# A minibinder against the helical face of an ESAT-6-like protein

A tryptophan stands out on the helical face of this ESAT-6-like protein from Allokutzneria, its broad ring set among leucines, methionines and glutamines. The binder, 93 residues long, was modelled with two helices along that face.

Target sequence: MTQYEVNAEAMGKASVDVARVRDQLVGQLNSLRGQLEPLQGQWKGEASKAFQTLMRSWGEQTLKLNNALGVISDQLGQSGKSYIRREQQATEGMSSIRAGLEGL

Starting binder: DFDDEEEEEKAKKVLKELKKSLKYFEDSVDKLEKIVDKFKDDGDDDDDDDDGSDDDTDVIDFVASVLAEAKKYMPPLTEILQLFMEMIKAMLA

Co-folded model of the target and the binder:
Amino acid sequence: MTQYEVNAEAMGKASVDVARVRDQLVGQLNSLRGQLEPLQGQWKGEASKAFQTLMRSWGEQTLKLNNALGVISDQLGQSGKSYIRREQQATEGMSSIRAGLEGL
Amino acid sequence: DFDDEEEEEKAKKVLKELKKSLKYFEDSVDKLEKIVDKFKDDGDDDDDDDDGSDDDTDVIDFVASVLAEAKKYMPPLTEILQLFMEMIKAMLA
Repeated sequence: MTQYEVNAEAMGKASVDVARVRDQLVGQLNSLRGQLEPLQGQWKGEASKAFQTLMRSWGEQTLKLNNALGVISDQLGQSGKSYIRREQQATEGMSSIRAGLEGL
Repeated sequence: DFDDEEEEEKAKKVLKELKKSLKYFEDSVDKLEKIVDKFKDDGDDDDDDDDGSDDDTDVIDFVASVLAEAKKYMPPLTEILQLFMEMIKAMLA
């Protein structure tokens, strides 16, 4: 296998793995929020307010993490396609150069 | 005691799941760093001069930069987890 094919395949796999981790992590964090919500009634006064503040902060951090992982996944997927495109262009370019050198 | 036991078990399970997800994220980040490092090594950089001559470096540098930014969100999540653990431990004590 060529070095380009290995790198493009590895980037494609990494993109899929990141997307899977993103979906699983965000899904588990949302499920966790749903499981924590009934426990809110166990807290009273300041503890209840602290719990709600932590729940909101958790949601904000989860959103930021989700967005960052999305950017990474998209970039790896896009770069994998660009590697394949570059390999095709490089192969065609090398063929063109080789033909030029020989087929004078 | 009877209802509290069921709620207690749910709270413990939730903490386990959160720890598991954070570890899974850390493992995934390590995997991405490994891939980035492999591309840098396979790039066969001359130890001579490495300024701006590599086309593929732009994408790899960008991914590494975003990966470093994503890792910055882990300490705040860890702090939130620890605070939840403390609140739940106090409830369970």

All structures and effects on binding here are computed judgments of the interface, not measurements. Each variant was built on, and compared with, the best design so far, called the baseline. Mutations always refer to the binder.

## The middle of helix 2

For the Y73D variant, binding probably persisted unchanged. The binder's Tyr73 had packed on the target's Lys64, and the smaller, acidic aspartate kept that contact, suggesting that the ring was dispensable. The baseline stayed as it was.

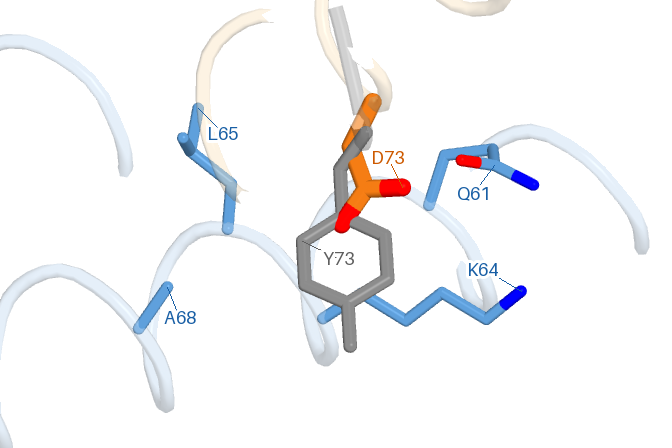
Y73D near the target's Gln61, Lys64, Leu65 and Ala68, with the old side chain gray, the new one orange and target residues blue. The close-ups each come from a single predicted structure, whose polar contacts are dashed; the text goes by what most predictions agree on, which may be fewer bonds.

The E7D+L77V variant was predicted to bind about as tightly as the baseline and was not kept. In helix 1, Asp7 packed on the target's Gln42, which Glu7 had only grazed. In helix 2, shortening Leu77 to valine preserved contact with the target's Gln61 but gave up its tryptophan, Trp58. The gain and loss may have cancelled, or both may have been minor.

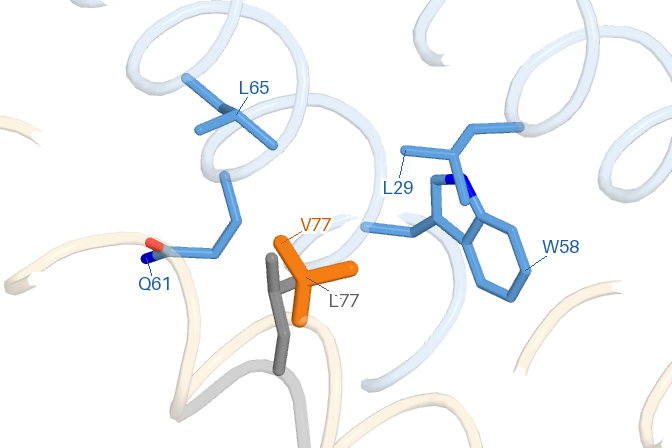
L77V beside the target's Leu29, Trp58, Gln61 and Leu65.

## Along the two helices

E7I+F39L+F62I was predicted to weaken binding. In the baseline, Phe39 rested on the target's Ala10 and Met11, Phe62 rested on its Val71 and Gln75, and Glu7 hardly reached Gln42. Losing both rings may have cost packing, but the variant could not be placed confidently and no mutation could be singled out.

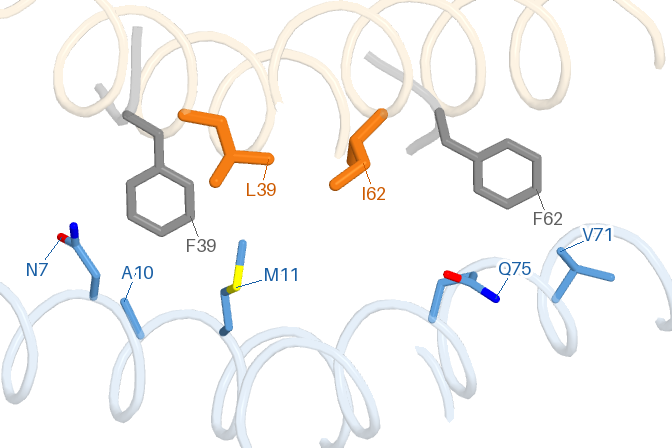
F39L and F62I, laid onto the earlier pose, near the target's Ala10, Met11, Val71 and Gln75.

Bearing D42Q+A70I+I88A, the binder was expected to bind far less strongly, and its pose was uncertain. Asp42 had made no steady contact, Ala70 had brushed the target's Leu65, Ala68 and Ile72, and Ile88 had brushed its Leu36 and Trp43. Isoleucine may have crowded position 70, or alanine left a gap at 88, but such light contacts did not settle the cause.

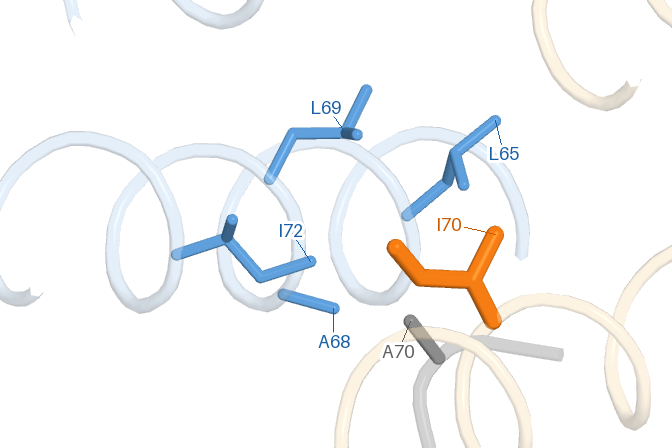
A70I among the target's Leu65, Ala68, Leu69 and Ile72.

For the F39W variant, binding probably deteriorated. No reliable pose emerged, but the larger ring may have fitted poorly where phenylalanine had covered the target's Ala10 and Met11.

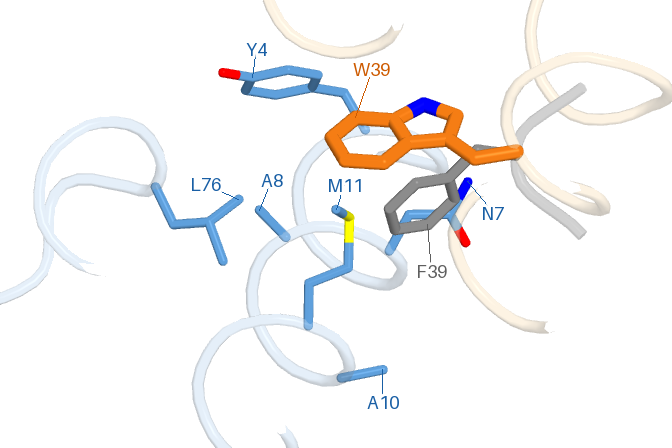
F39W near the target's Asn7, Ala10, Met11 and Leu76.

The E7D+L32M+L67M variant was predicted to bind less tightly than the baseline. The binder's Leu32 had packed on the target's Val18, whereas the longer, more flexible methionine lay against Val21 and Leu69. Met67 kept leucine's contact with the target's Ile72, and position 7 still only skimmed Gln42. The shift at 32 was a plausible but unisolated cause.

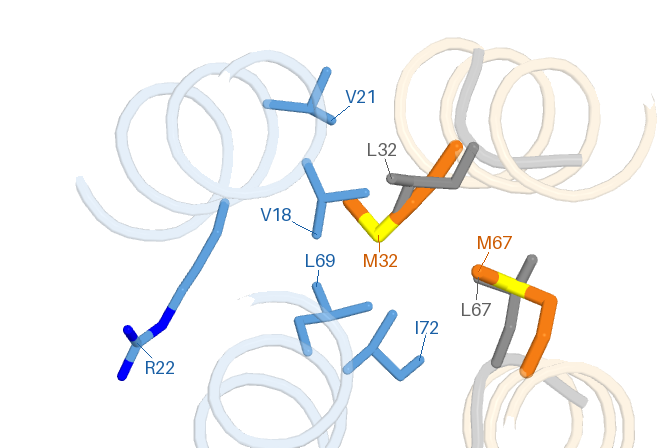
L32M and L67M near the target's Val18, Val21, Leu69 and Ile72, with the old binder laid onto the new pose.

F39A was predicted to weaken binding, and left the pose in doubt. A methyl group could hardly cover the target's Ala10 and Met11 as the ring had. Since tryptophan also fared worse, this spot seemed to prefer something of phenylalanine's size.

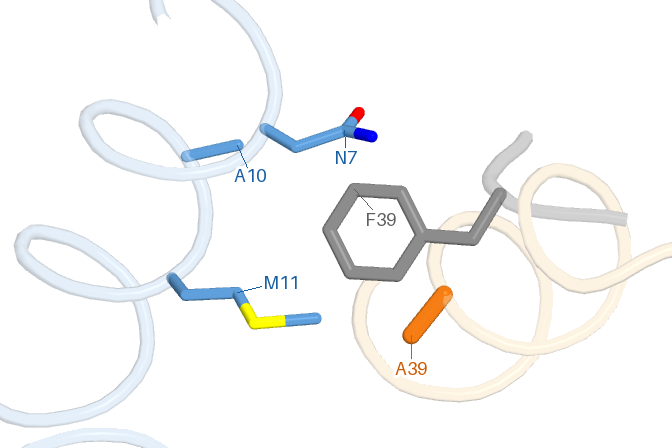
F39A beside the target's Asn7, Ala10 and Met11.

With L18K, the binder was expected to bind less strongly. Leu18 in helix 1 had packed on the target's Leu32. The variant had no dependable pose, but burying a charge against such a greasy surface would probably be costly.

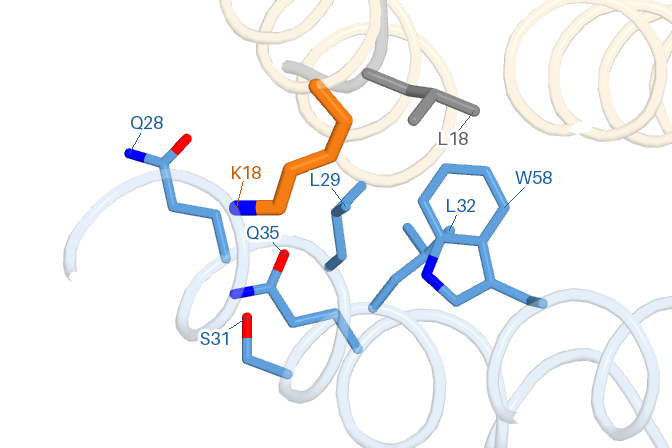
L18K near the target's Leu29, Leu32, Gln35 and Trp58.

## Helix 2 and the connecting loop

For V66K+P75A, binding probably improved, and this variant became the baseline. Lys66 packed on the target's Val71 and Ile72 as valine had, presumably through its hydrocarbon stem, while the binder's Leu67 lost contact with Ile72. Position 75 made no steady contact before or after. The contacts did not explain the gain, although both new residues generally suit a helix better than those they replaced.

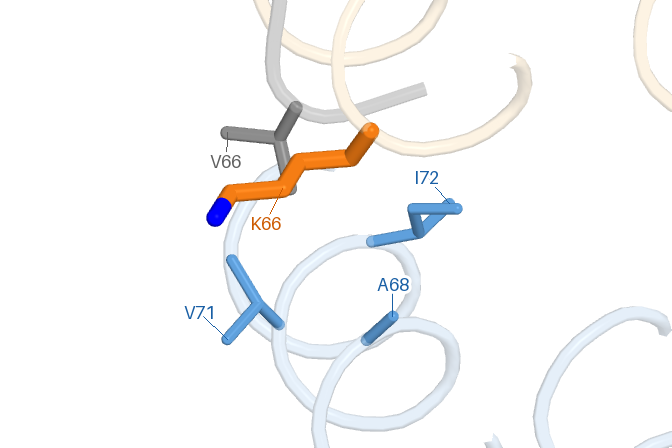
V66K beside the target's Ala68, Val71 and Ile72.

The L81F+F84Q variant was predicted to bind far less tightly, with no trustworthy pose. Leu81 had packed on the target's Trp58, and Phe84 had nestled among its Leu36, Phe51, Leu54, Met55 and Trp58. Putting a polar amide in that hydrophobic pocket was the likelier culprit, though extra bulk at 81 could have contributed.

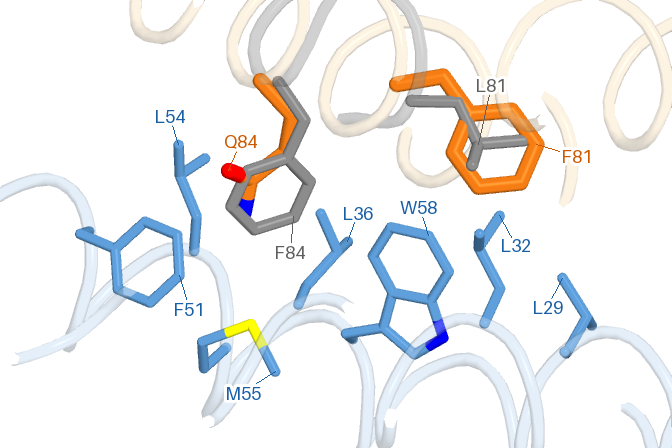
L81F and F84Q among the target's Leu32, Leu36, Phe51, Leu54, Met55 and Trp58.

D48N left predicted binding about the same and was not kept. This loop position had no steady target contact, charged or neutral. Elsewhere, the binder's Leu67 regained the target's Ile72, and Phe39 lost a contact it had by then made with Leu76.

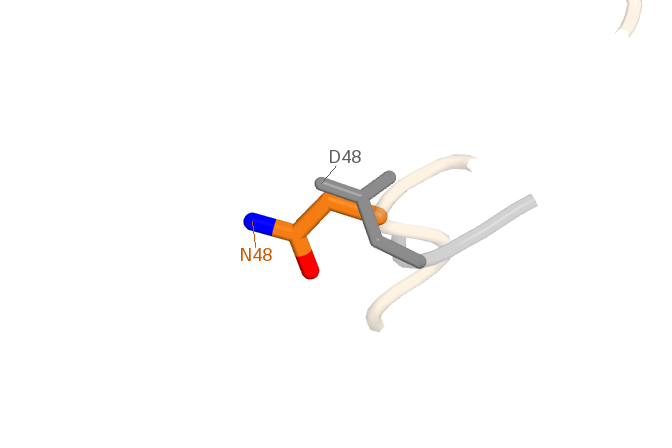
D48N, with no target residue close enough to be drawn.

Bearing A11S+D54G+L77F, the binder was expected to bind less strongly. Phe77 added the target's Leu29 and Thr62 to leucine's contacts with Trp58 and Gln61, and the binder's Met87 gained Ala47. Position 11 still just brushed the target's Leu39, and position 54 made no steady contact. More contact thus did not mean a better design, perhaps because the ring crowded the site or glycine loosened helix 2.

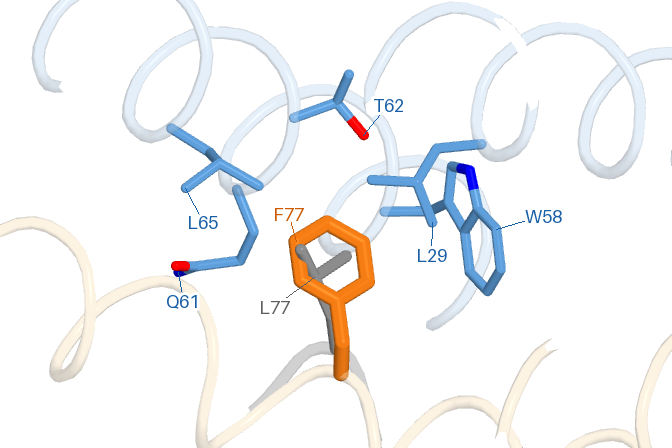
L77F among the target's Leu29, Trp58, Gln61, Thr62 and Leu65.

For D56A, binding probably persisted unchanged, so the baseline stood. The binder's Asp56 had hydrogen-bonded to the target's Asn7 and Tyr83 and packed on the latter. Alanine merely grazed Met11 and Tyr83, and the binder's Phe39 lost the target's Ala14. Those bonds apparently added little, perhaps because water could replace them.

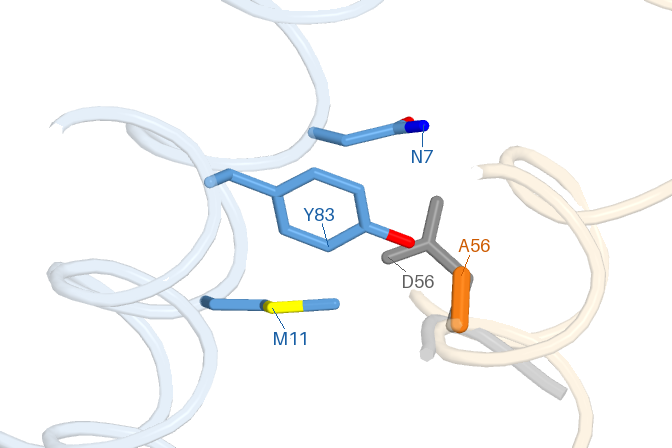
D56A near the target's Asn7, Met11 and Tyr83.

## Around the target's Trp58

The L83Y variant was predicted to bind about as tightly as the baseline and was set aside. Tyrosine packed on the target's Leu54 just as leucine had, so its extra bulk found no new partner. The binder's Phe25 meanwhile lost contact with the target's Leu29.

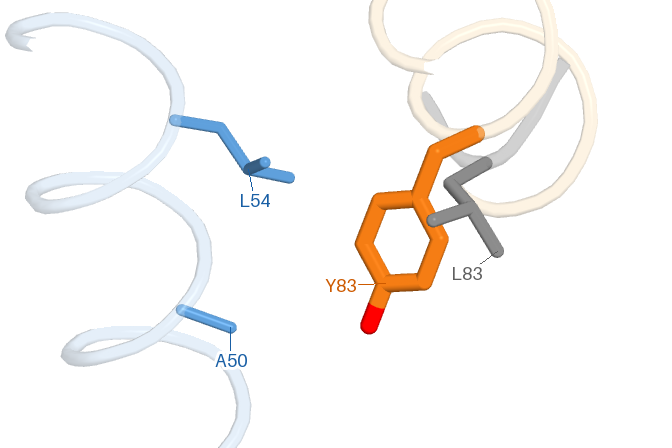
L83Y beside the target's Ala50 and Leu54.

L81M was predicted to strengthen binding and was carried forward. Methionine kept leucine's contact with the target's Trp58, and the binder's Leu18 now reached that ring too, although Phe39 lost the target's Ala14. The unbranched, flexible side chain may have let both helices settle more closely around the tryptophan.

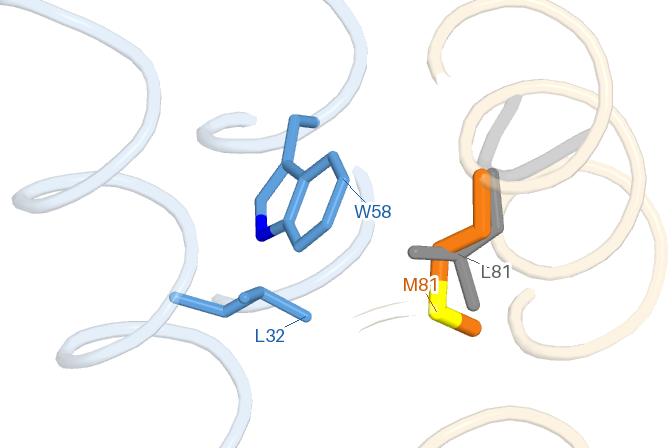
L81M beside the target's Leu32 and Trp58.

## Helix 1 and the edges of the interface

With L32A, the binder was expected to bind far less strongly. Its Leu32 by now packed on the target's Val18, Val21 and Leu69, and alanine held none of them. The binder's Leu18 also lost the target's Leu36, and Tyr24 lost Leu25. New contacts from Phe25 to the target's Leu65 and from Ile88 to its Leu39 did not compensate, suggesting that this leucine anchored helix 1.

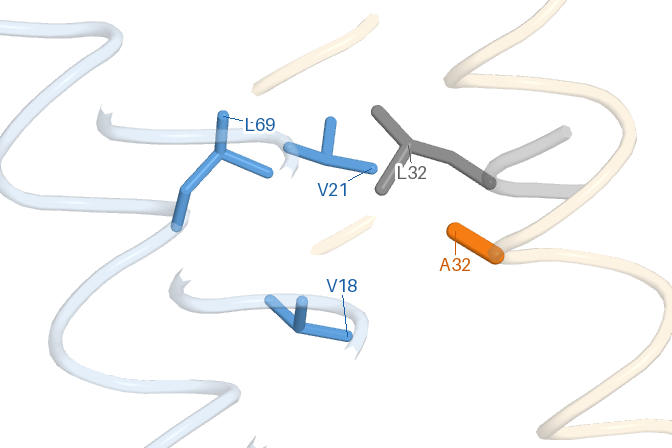
L32A facing the target's Val18, Val21 and Leu69.

For F25L+G52D+P76K, binding probably improved, making this the new baseline. Leucine at 25 kept the ring's contact with the target's Leu25 but dropped Leu29. Lys76 packed on the target's Gln61 as proline had, loop position 52 still made no steady contact, and the binder's Met87 gained the target's Ala47. Removing another proline may have steadied helix 2, but the contacts gave no clear explanation and no mutation was tested alone.

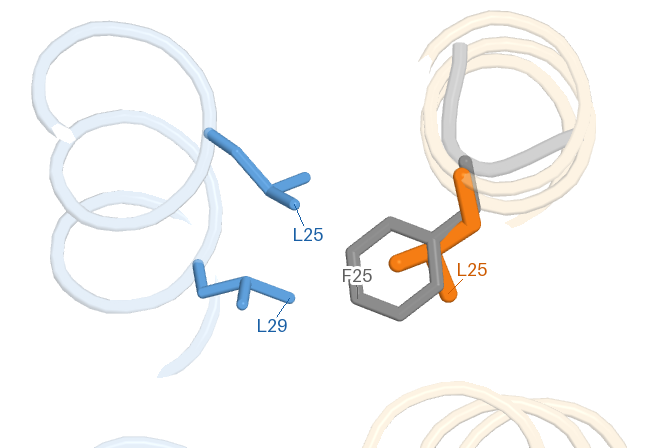
F25L beside the target's Leu25 and Leu29.

Tried on this baseline, D56A was again predicted to bind about as tightly and was not kept. This time aspartate, like alanine, only brushed the target's Tyr83, so there was little to lose. The binder's Tyr73 picked up the target's Ala68.

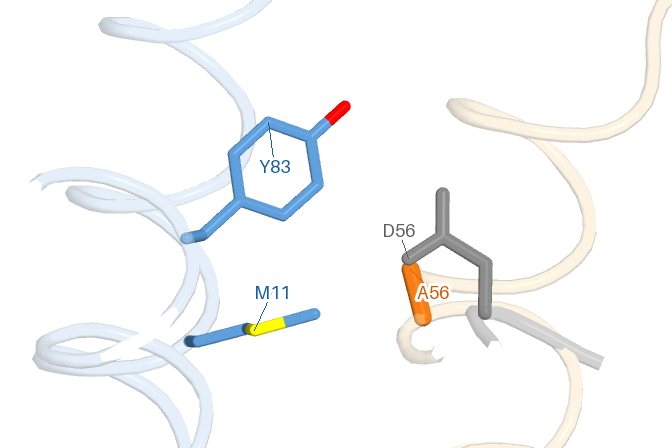
D56A near the target's Met11 and Tyr83.

Y24F left predicted binding about the same and was not adopted. Removing the hydroxyl cost a hydrogen bond to the target's Gln24, but the ring still packed on its Gln24, Leu25 and Gln28. The binder's Asp56 regained a hydrogen bond to the target's Tyr83. The hydroxyl appeared optional.

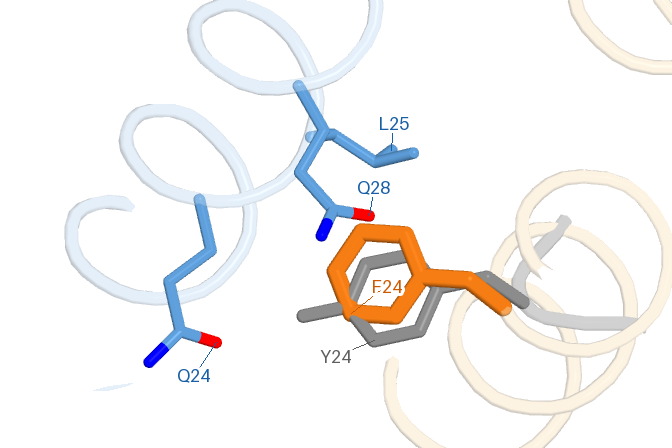
Y24F against the target's Gln24, Leu25 and Gln28.

## What the target wants from a binder

The best design carried F25L+G52D+V66K+P75A+P76K+L81M. It was predicted to bind far better than the starting binder, with a confidently modelled interface.

Final binder: DFDDEEEEEKAKKVLKELKKSLKYLEDSVDKLEKIVDKFKDDGDDDDDDDDDSDDDTDVIDFVASKLAEAKKYMAKLTEIMQLFMEMIKAMLA

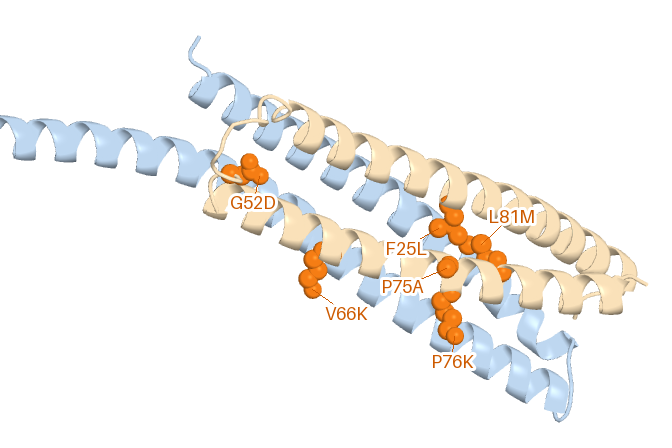
The whole final complex, with the target pale blue, the binder pale orange and side chains that differ from the start as orange spheres.

The predictions favored well-fitted hydrophobic side chains along both helices. On helix 1, that meant leucine at 18 against the target's Leu32, Leu36 and Trp58, leucine at 32 against its Val18, Val21 and Leu69, and phenylalanine at 39 over its Ala10 and Met11. On helix 2, it meant methionine at 81 against the target's Trp58 and, on less direct evidence, phenylalanine in the neighboring pocket at 84. The binder's Ile80, Met87 and Met91 extended this surface toward the target's Trp43 but were never varied.

Both prolines of helix 2 were replaced in improved variants, though only alongside other mutations. Positions 48, 56, 73 and 83 tolerated the changes tried, and the hydrogen bonds from 24 and 56 seemed expendable. The predictions argued against a charge at 18, shrinking 32, and a much larger or smaller residue at 39. More tentatively, they disfavored a polar side chain at 84 and added bulk at 70 or 77.